Interviewer: The target is acyl carrier protein from Persephonella marina: MEERIKEIIADQLGIDVEQIKPESKFVDDLGADSLDVVELIMAFEEEFDVEIPDEDAEKIQTVGDVINYIKEKKGE

The starting minibinder is: SPYQDRIVRIARRALDRILEEVGADSPEGREVRRYFDAILAVPEGREDDAFRALMDFLRAVRAVRRARAAQ

The two are predicted to dock like this:
Amino acid sequence: MEERIKEIIADQLGIDVEQIKPESKFVDDLGADSLDVVELIMAFEEEFDVEIPDEDAEKIQTVGDVINYIKEKKGE
Amino acid sequence: SPYQDRIVRIARRALDRILEEVGADSPEGREVRRYFDAILAVPEGREDDAFRALMDFLRAVRAVRRARAAQ
Repeated sequence: MEERIKEIIADQLGIDVEQIKPESKFVDDLGADSLDVVELIMAFEEEFDVEIPDEDAEKIQTVGDVINYIKEKKGE
Repeated sequence: SPYQDRIVRIARRALDRILEEVGADSPEGREVRRYFDAILAVPEGREDDAFRALMDFLRAVRAVRRARAAQ
């Protein structure tokens, strides 16, 4: 799960997967803009078959936030 | 504009996927299509309005999926 999340981020943002840490902030650290974040949320919803509504997406700032969110939704 | 073009591409992908799930001719499919059309109606250069229309569209898509999952 975690490795797949990092692969998606790396592919979407065009960065090296090795640069991605749980504390990495999508915007501040990984260079995502607002549309990059929208696309990332969509990619996670599709890959993991989960819904990430706006109020939950607003709380997601780091890679670790995404990992934890998806684990909670999938019961992992 | 390149920004609005990108918004349309994002929305088109989500539209195609949700229409496969619910059917383009379903009431749900027609409703999300209306939101997609609103994105296309935003005048060139009105990028904040286009982003807002995108978020409204994606919210409609999620609502349709949530309703479908409850059946």

Designer: Every structure and every effect on binding here is a computational prediction, not a measurement.

Interviewer: The first candidate changes binder Met55 to Tyr and Arg62 to Ser, in helix 3. Met55 grazes target Val38 and Asp54. Arg62 forms salt bridges with target Glu45 and Asp54, rests against Glu51 and hydrogen-bonds to the Ile52 backbone. Tell me plainly whether this helps or harms binding.

Designer: It harms predicted binding badly, so the starting design stays. Tyr55 only brushes target Asp54, Ser62 makes no lasting contact, and binder Arg17 leaves target Glu46. Losing a long, positive side chain among acidic residues is the likely cause, though the replacements aren't separated.

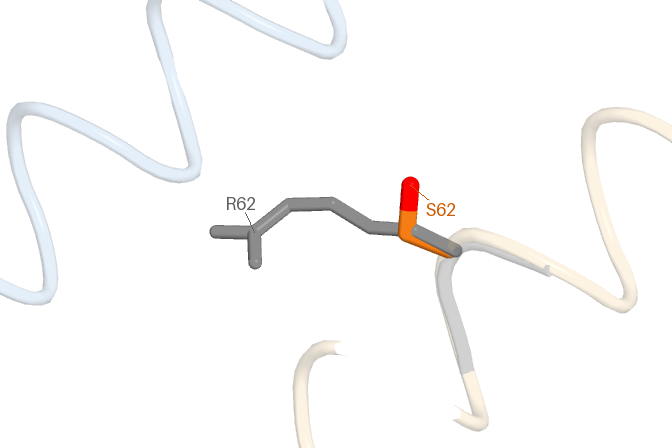
Binder Arg62 to Ser, with the old binder laid onto the new pose, the old side chain gray and the new orange; target residues, blue in close-ups, are too distant to appear here. These views use one predicted model apiece and draw its polar contacts as dashes; some don't hold up in repeat predictions, and the text doesn't count them.

Interviewer: Next are binder Arg6 to Tyr, in helix 1, and Arg66 to Glu, in helix 3. Arg6 pairs with target Asp33, Asp36 and Glu39 and touches Leu35, while Arg66 pairs with target Glu51. Would this bind weaker than the running best, or stronger?

Designer: Much weaker, by prediction. No reliable pose emerges, so I can't describe new contacts. Both replacements remove positive charge facing an acidic surface, and either could be responsible.

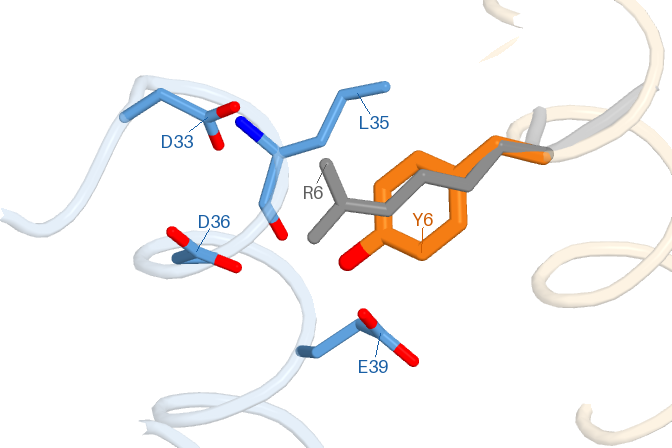
Binder Arg6 to Tyr, laid onto the earlier design's pose, with target Asp33, Leu35, Asp36 and Glu39.

Interviewer: Take binder Tyr3 to Gln, early in helix 1, where the ring lies against target Leu35. I need a binder at least as good as the running best. Does this clear that bar?

Designer: Yes, it is predicted to match it, though it isn't carried forward. Gln3 also lies against target Leu35, which suggests that this contact doesn't need an aromatic ring.

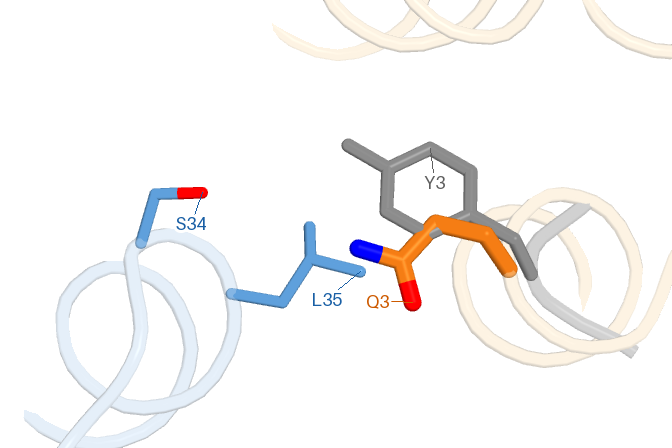
Binder Tyr3 to Gln, beside target Ser34 and Leu35.

Interviewer: Now binder Arg17 to Ala and Arg62 to Trp. Arg17, in helix 1, touches target Glu46, and Arg62 bridges target Glu45 and Asp54. What's the effect on binding?

Designer: Negative, in the prediction. Ala17 has no stable contact. Trp62 hydrogen-bonds to target Glu45 and lies against it and Glu51, but the salt bridges are gone. Bulk and a hydrogen bond may be an incomplete substitute for charge, although the alanine could also contribute.

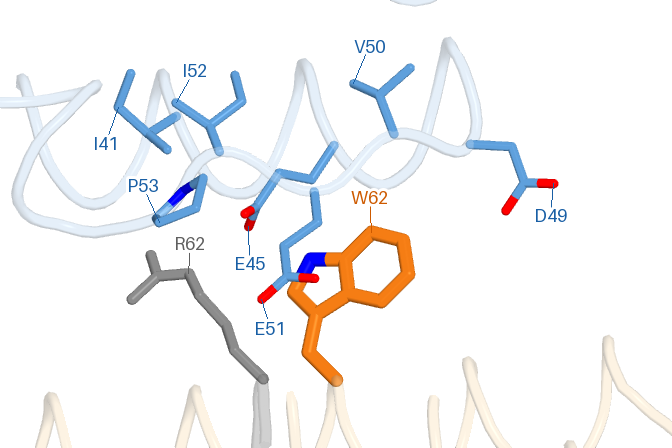
Binder Arg62 to Trp, among target residues including Glu45, Glu51, Ile52 and Pro53.

Interviewer: Does binder Arg17 to Asn alone, at that contact with target Glu46, help or harm?

Designer: Neither, really, as computed, so Arg17 stays. Asn17 hydrogen-bonds to target Glu46, so a shorter, neutral polar side chain seems able to serve here.

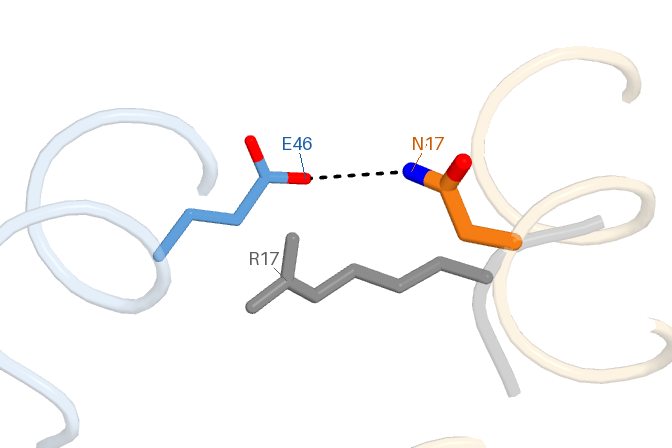
Binder Arg17 to Asn, beside target Glu46.

Interviewer: Consider binder Leu19 to Glu, in helix 1, with Leu58 to Ile, in helix 3. Leu19 has no consistent target contact, and Leu58 sits against target Met42. Weaker or stronger?

Designer: Stronger, the prediction says, and this becomes the running best. Glu19 stays off the target, Ile58 still meets target Met42, and binder Arg6 loses its salt bridge to target Glu39. Isoleucine's branching may fit better, or glutamate may suit the binder's surface, but the contacts don't explain the gain.

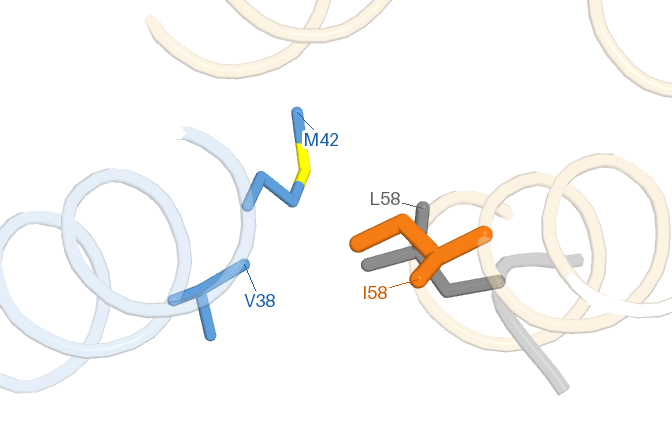
Binder Leu58 to Ile, with target Val38 and Met42.

Interviewer: On that design, binder Phe57 to Met changes a helix 3 residue with no regular target contact. Is it at least as good as the running best?

Designer: Yes, and it surpasses it in predicted binding, so Met57 is kept. It has no regular target contact either. A flexible side chain might help the binder's helices settle together, but that is conjecture.

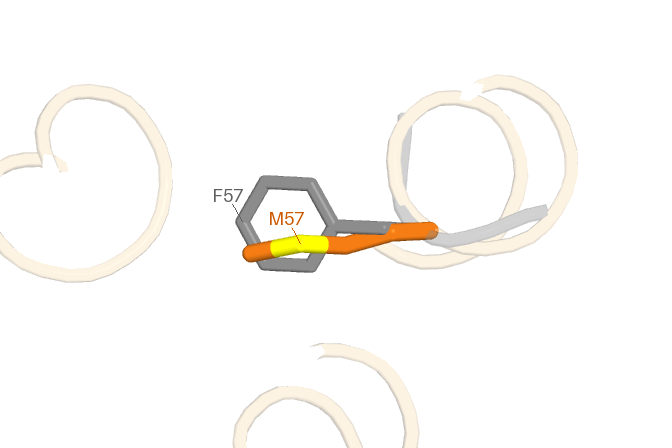
Binder Phe57 to Met, with no target residue near enough to be drawn.

Interviewer: In this running best, binder Arg65 in helix 3 forms a salt bridge with target Glu46. What's the effect of Arg65 to Glu?

Designer: Strongly negative, as modelled. Glu65 finds no steady partner, and binder Met55 loses its packing against target Val38. Reversing the charge probably turns attraction into repulsion, which may also disturb packing further along the helix.

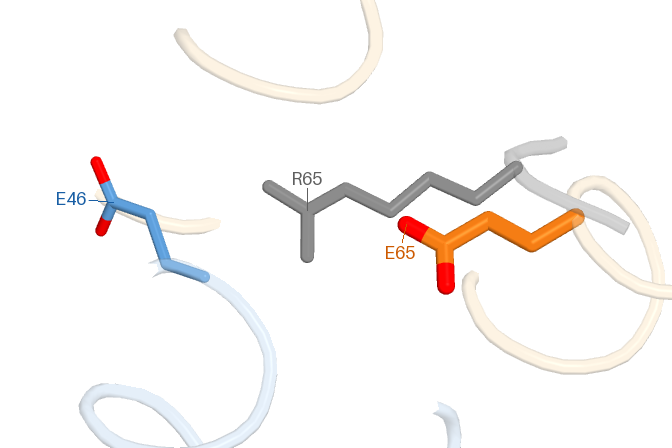
Binder Arg65 to Glu, with target Glu46.

Interviewer: Next come binder Arg6 to Lys and Ile7 to Val, in helix 1. Both old residues touch target Leu35, and Arg6 pairs with target Asp33 and Asp36. Does the change help or harm?

Designer: Neither, by prediction, and the running best stands. Lys6 keeps those salt bridges, and both new residues still touch target Leu35. Preserving the positive charge and the hydrophobic contact appears to be enough.

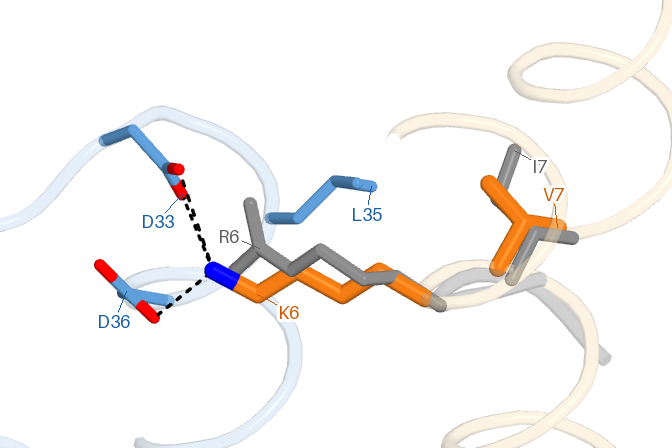
Binder Arg6 to Lys and Ile7 to Val, with target Asp33, Leu35 and Asp36.

Interviewer: Suppose binder Arg6 to Lys, at that same site, comes with Val64 to Ile, a helix 3 position without steady target contact. Weaker or stronger?

Designer: Probably neither. Predicted binding is roughly equal, and the pair isn't kept. Lys6 again reaches target Asp33, Leu35 and Asp36, while Ile64 stays out of the interface. Both replacements are conservative, which plausibly explains the result.

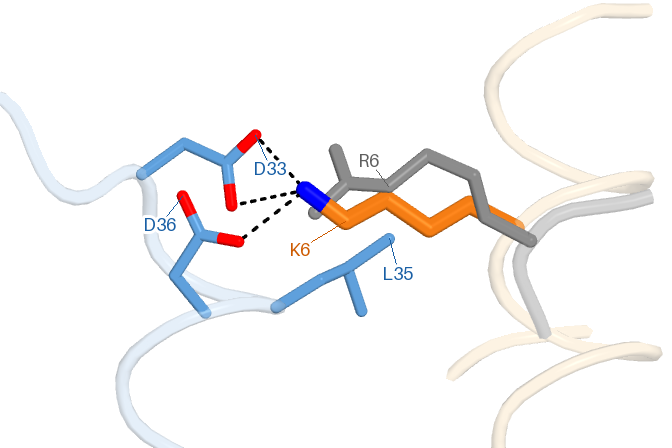
Binder Arg6 to Lys, beside target Asp33, Leu35 and Asp36.

Interviewer: Now binder Arg6 to Lys comes with Arg13 to Gly, also in helix 1. Arg13 pairs with target Glu39 in the starting design but has no stable partner in the running best. Does this candidate clear the bar?

Designer: Yes, it is predicted to surpass the running best, and both replacements carry forward. Lys6 keeps the arginine's contacts and Gly13 makes none that persist. Binder Arg65 gains packing against target Glu46, while binder Ile10 loses target Met42. Since the other Lys6 candidates are neutral, Gly13 may be shifting how the binder sits, but it is never tested alone.

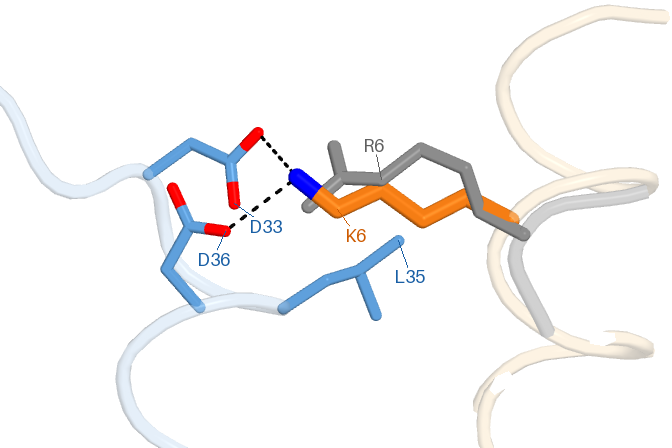
Binder Arg6 to Lys, shown with target Asp33, Leu35 and Asp36.

Interviewer: What's the effect of binder Ala14 to Arg with Met57 to Phe? Ala14, in helix 1, just grazes target Met42, and Met57 is off the interface.

Designer: Very negative, as computed. Arg14 lies against target Met42 and pairs with Glu46, while Phe57 stays off the target. Binder Arg65 trades its salt bridge with target Glu46 for Asp49 and a hydrogen bond to the Glu45 backbone, and binder Arg62 loses target Pro53. The new arginine may displace an existing partner, but Phe57 also undoes an earlier gain, so the cause is uncertain.

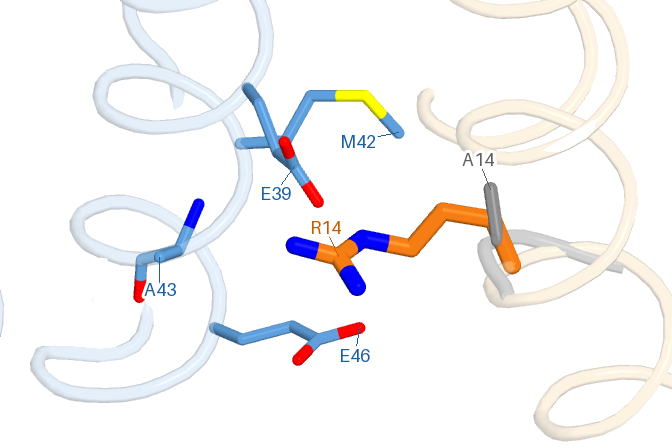
Binder Ala14 to Arg, with target Glu39, Met42, Ala43 and Glu46.

Interviewer: Take binder Ile7 to Val and Ile10 to Gln. Both helix 1 isoleucines rest on target Leu35, and Ile10 also meets target Glu39. Plainly, does this help or harm?

Designer: It harms predicted binding severely, leaving no dependable pose. Val7 is tolerated in an earlier candidate, so suspicion falls on Gln10, which would put a polar amide against the target's hydrophobic leucine.

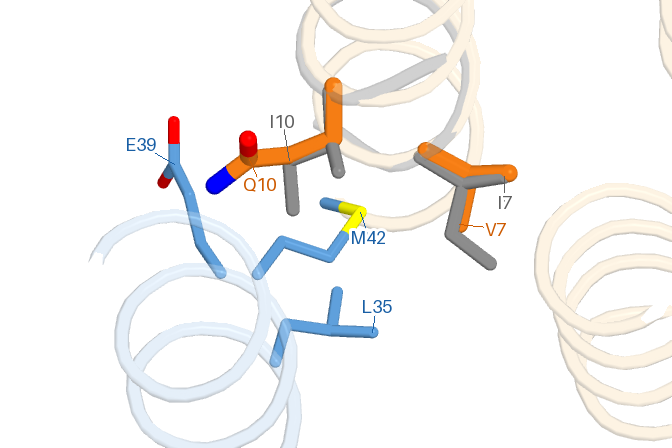
Binder Ile10 to Gln and Ile7 to Val, laid onto the earlier design's pose, with target Leu35, Glu39 and Met42.

Interviewer: How about binder Tyr3 to Leu and Arg62 to Gly? Tyr3 touches target Leu35, while Arg62 bridges target Glu45 and Asp54 and contacts the loop from Glu51 to Pro53. Weaker or stronger?

Designer: Far weaker is the expectation, and the binder can't be placed with confidence. Glycine has no side chain to reach those acids and tends to loosen helices, so it is the likelier cause, though Leu3 isn't tested separately.

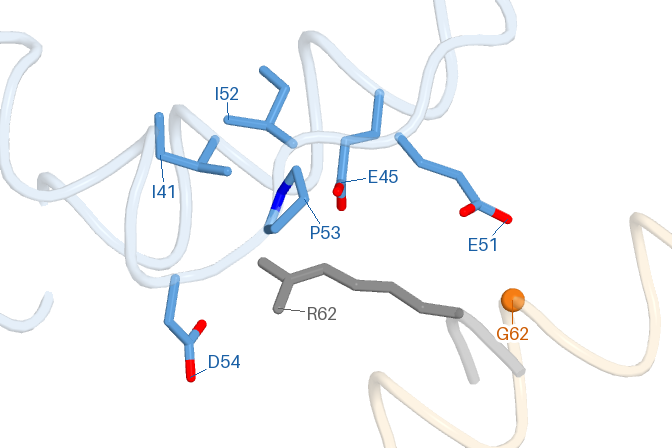
Binder Arg62 to Gly, with target Ile41, Glu45, Glu51, Ile52, Pro53 and Asp54.

Interviewer: Next are binder Ala14 to Gln, at the light contact with target Met42, and Arg59 to Trp, where helix 3 pairs with target Asp54. Does this at least match the running best?

Designer: No, it is predicted to fall far short. Gln14 and binder Val61 now lie against target Met42, but Trp59 holds no contact. Binder Phe51 loses target Val38, binder Arg62 loses target Pro53, and binder Glu21 comes near the like-charged target Glu46. The lost salt bridge and that repulsion may outweigh the added packing, with either replacement potentially involved.

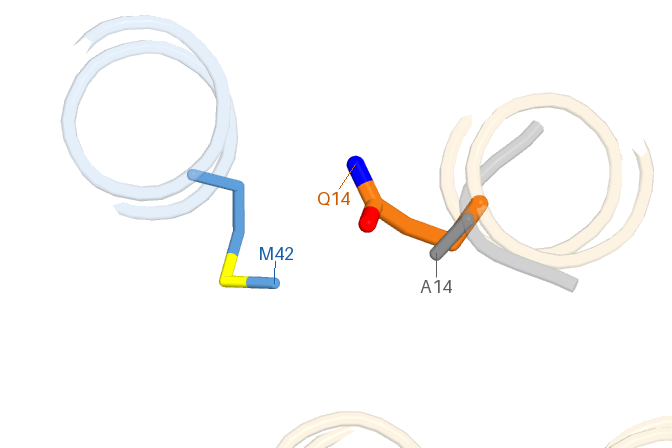
Binder Ala14 to Gln, beside target Met42.

Interviewer: Binder Ile7 to Arg and Ile58 to Val change residues resting on target Leu35 and Met42, respectively. What's the effect?

Designer: Negative, by prediction. Both contacts survive, and binder Phe51 gains one with target Ser34, so the contacts don't explain the loss. A charge may sit poorly beside leucine, or the smaller valine may cover methionine less well.

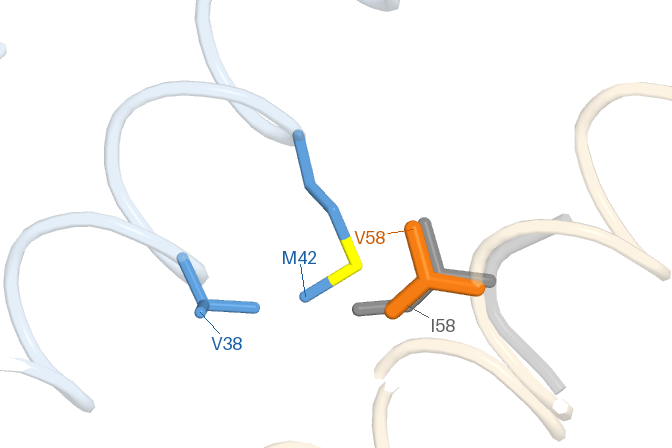
Binder Ile58 to Val, with target Val38 and Met42.

Interviewer: Consider binder Ile58 to Met, at the contact with target Met42, and Arg62 to Phe, at the salt bridges with target Glu45 and Asp54. Help or harm?

Designer: Substantial harm is predicted, with no trustworthy pose. Phenylalanine's ring can't supply arginine's salt bridges or hydrogen bond, which fits the other losses involving this position, though Met58 may contribute too.

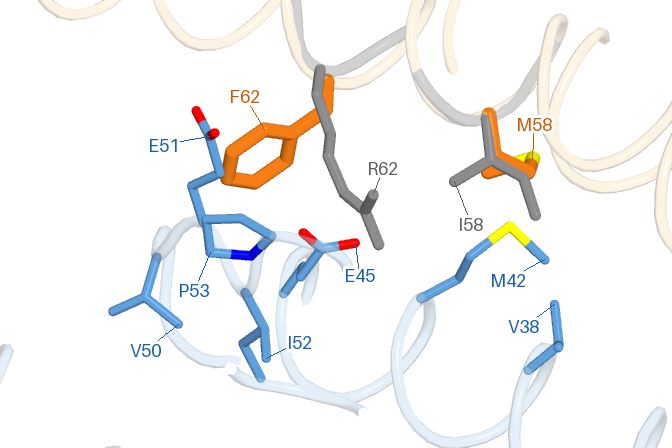
Binder Arg62 to Phe and Ile58 to Met, laid onto the earlier design's pose, with target residues including Val38, Met42, Glu45 and Glu51.

Interviewer: Which design is best overall?

Designer: The one carrying binder Leu19 to Glu, Leu58 to Ile, Phe57 to Met, Arg6 to Lys and Arg13 to Gly. It has a confidently modelled interface and is predicted to bind far better than the start.

Its sequence is: SPYQDKIVRIARGALDRIEEEVGADSPEGREVRRYFDAILAVPEGREDDAFRALMDMIRAVRAVRRARAAQ

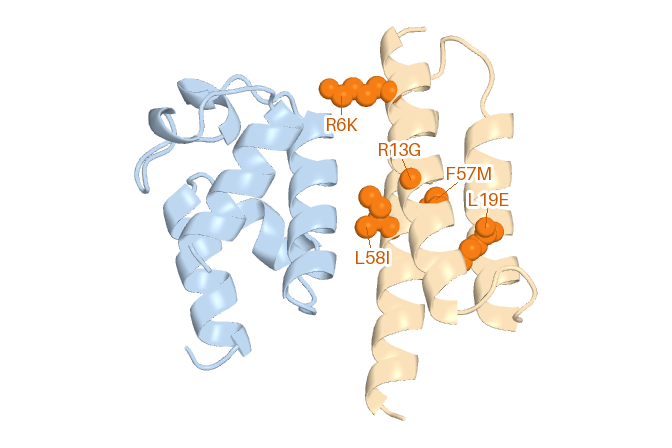
The whole final complex, with the target pale blue, the binder pale orange and side chains that differ from the start as orange spheres.

Interviewer: What does this target want from a binder?

Designer: The predictions favor hydrophobic packing bordered by positive charge. Binder Tyr3, Ile7, Ile10 and Phe51 gather around target Leu35, binder Phe51 and Met55 cover target Val38, and binder Ile58 meets target Met42. Glutamine is tolerated at binder position 3, and valine appears acceptable at 7.

Around that patch, they favor lysine or arginine at binder position 6 for target Asp33 and Asp36. Along helix 3 they favor arginines, at 59 for target Asp54, at 62 for Glu45 and Asp54, at 65 for Glu46 and at 66 for Glu51. Binder Arg9 and Arg17 pair with target Glu39 and Glu46, respectively, though asparagine serves at 17 in the starting design. Away from the interface, methionine is preferred to phenylalanine at binder position 57.

The clearest thing to avoid is glutamate at binder position 65. With less certainty, because those replacements come in pairs, the predictions also disfavor polar or charged side chains at 7 and 10, larger ones at 14, and losing the positive charge at 6, 59, 66 or, most consistently, 62.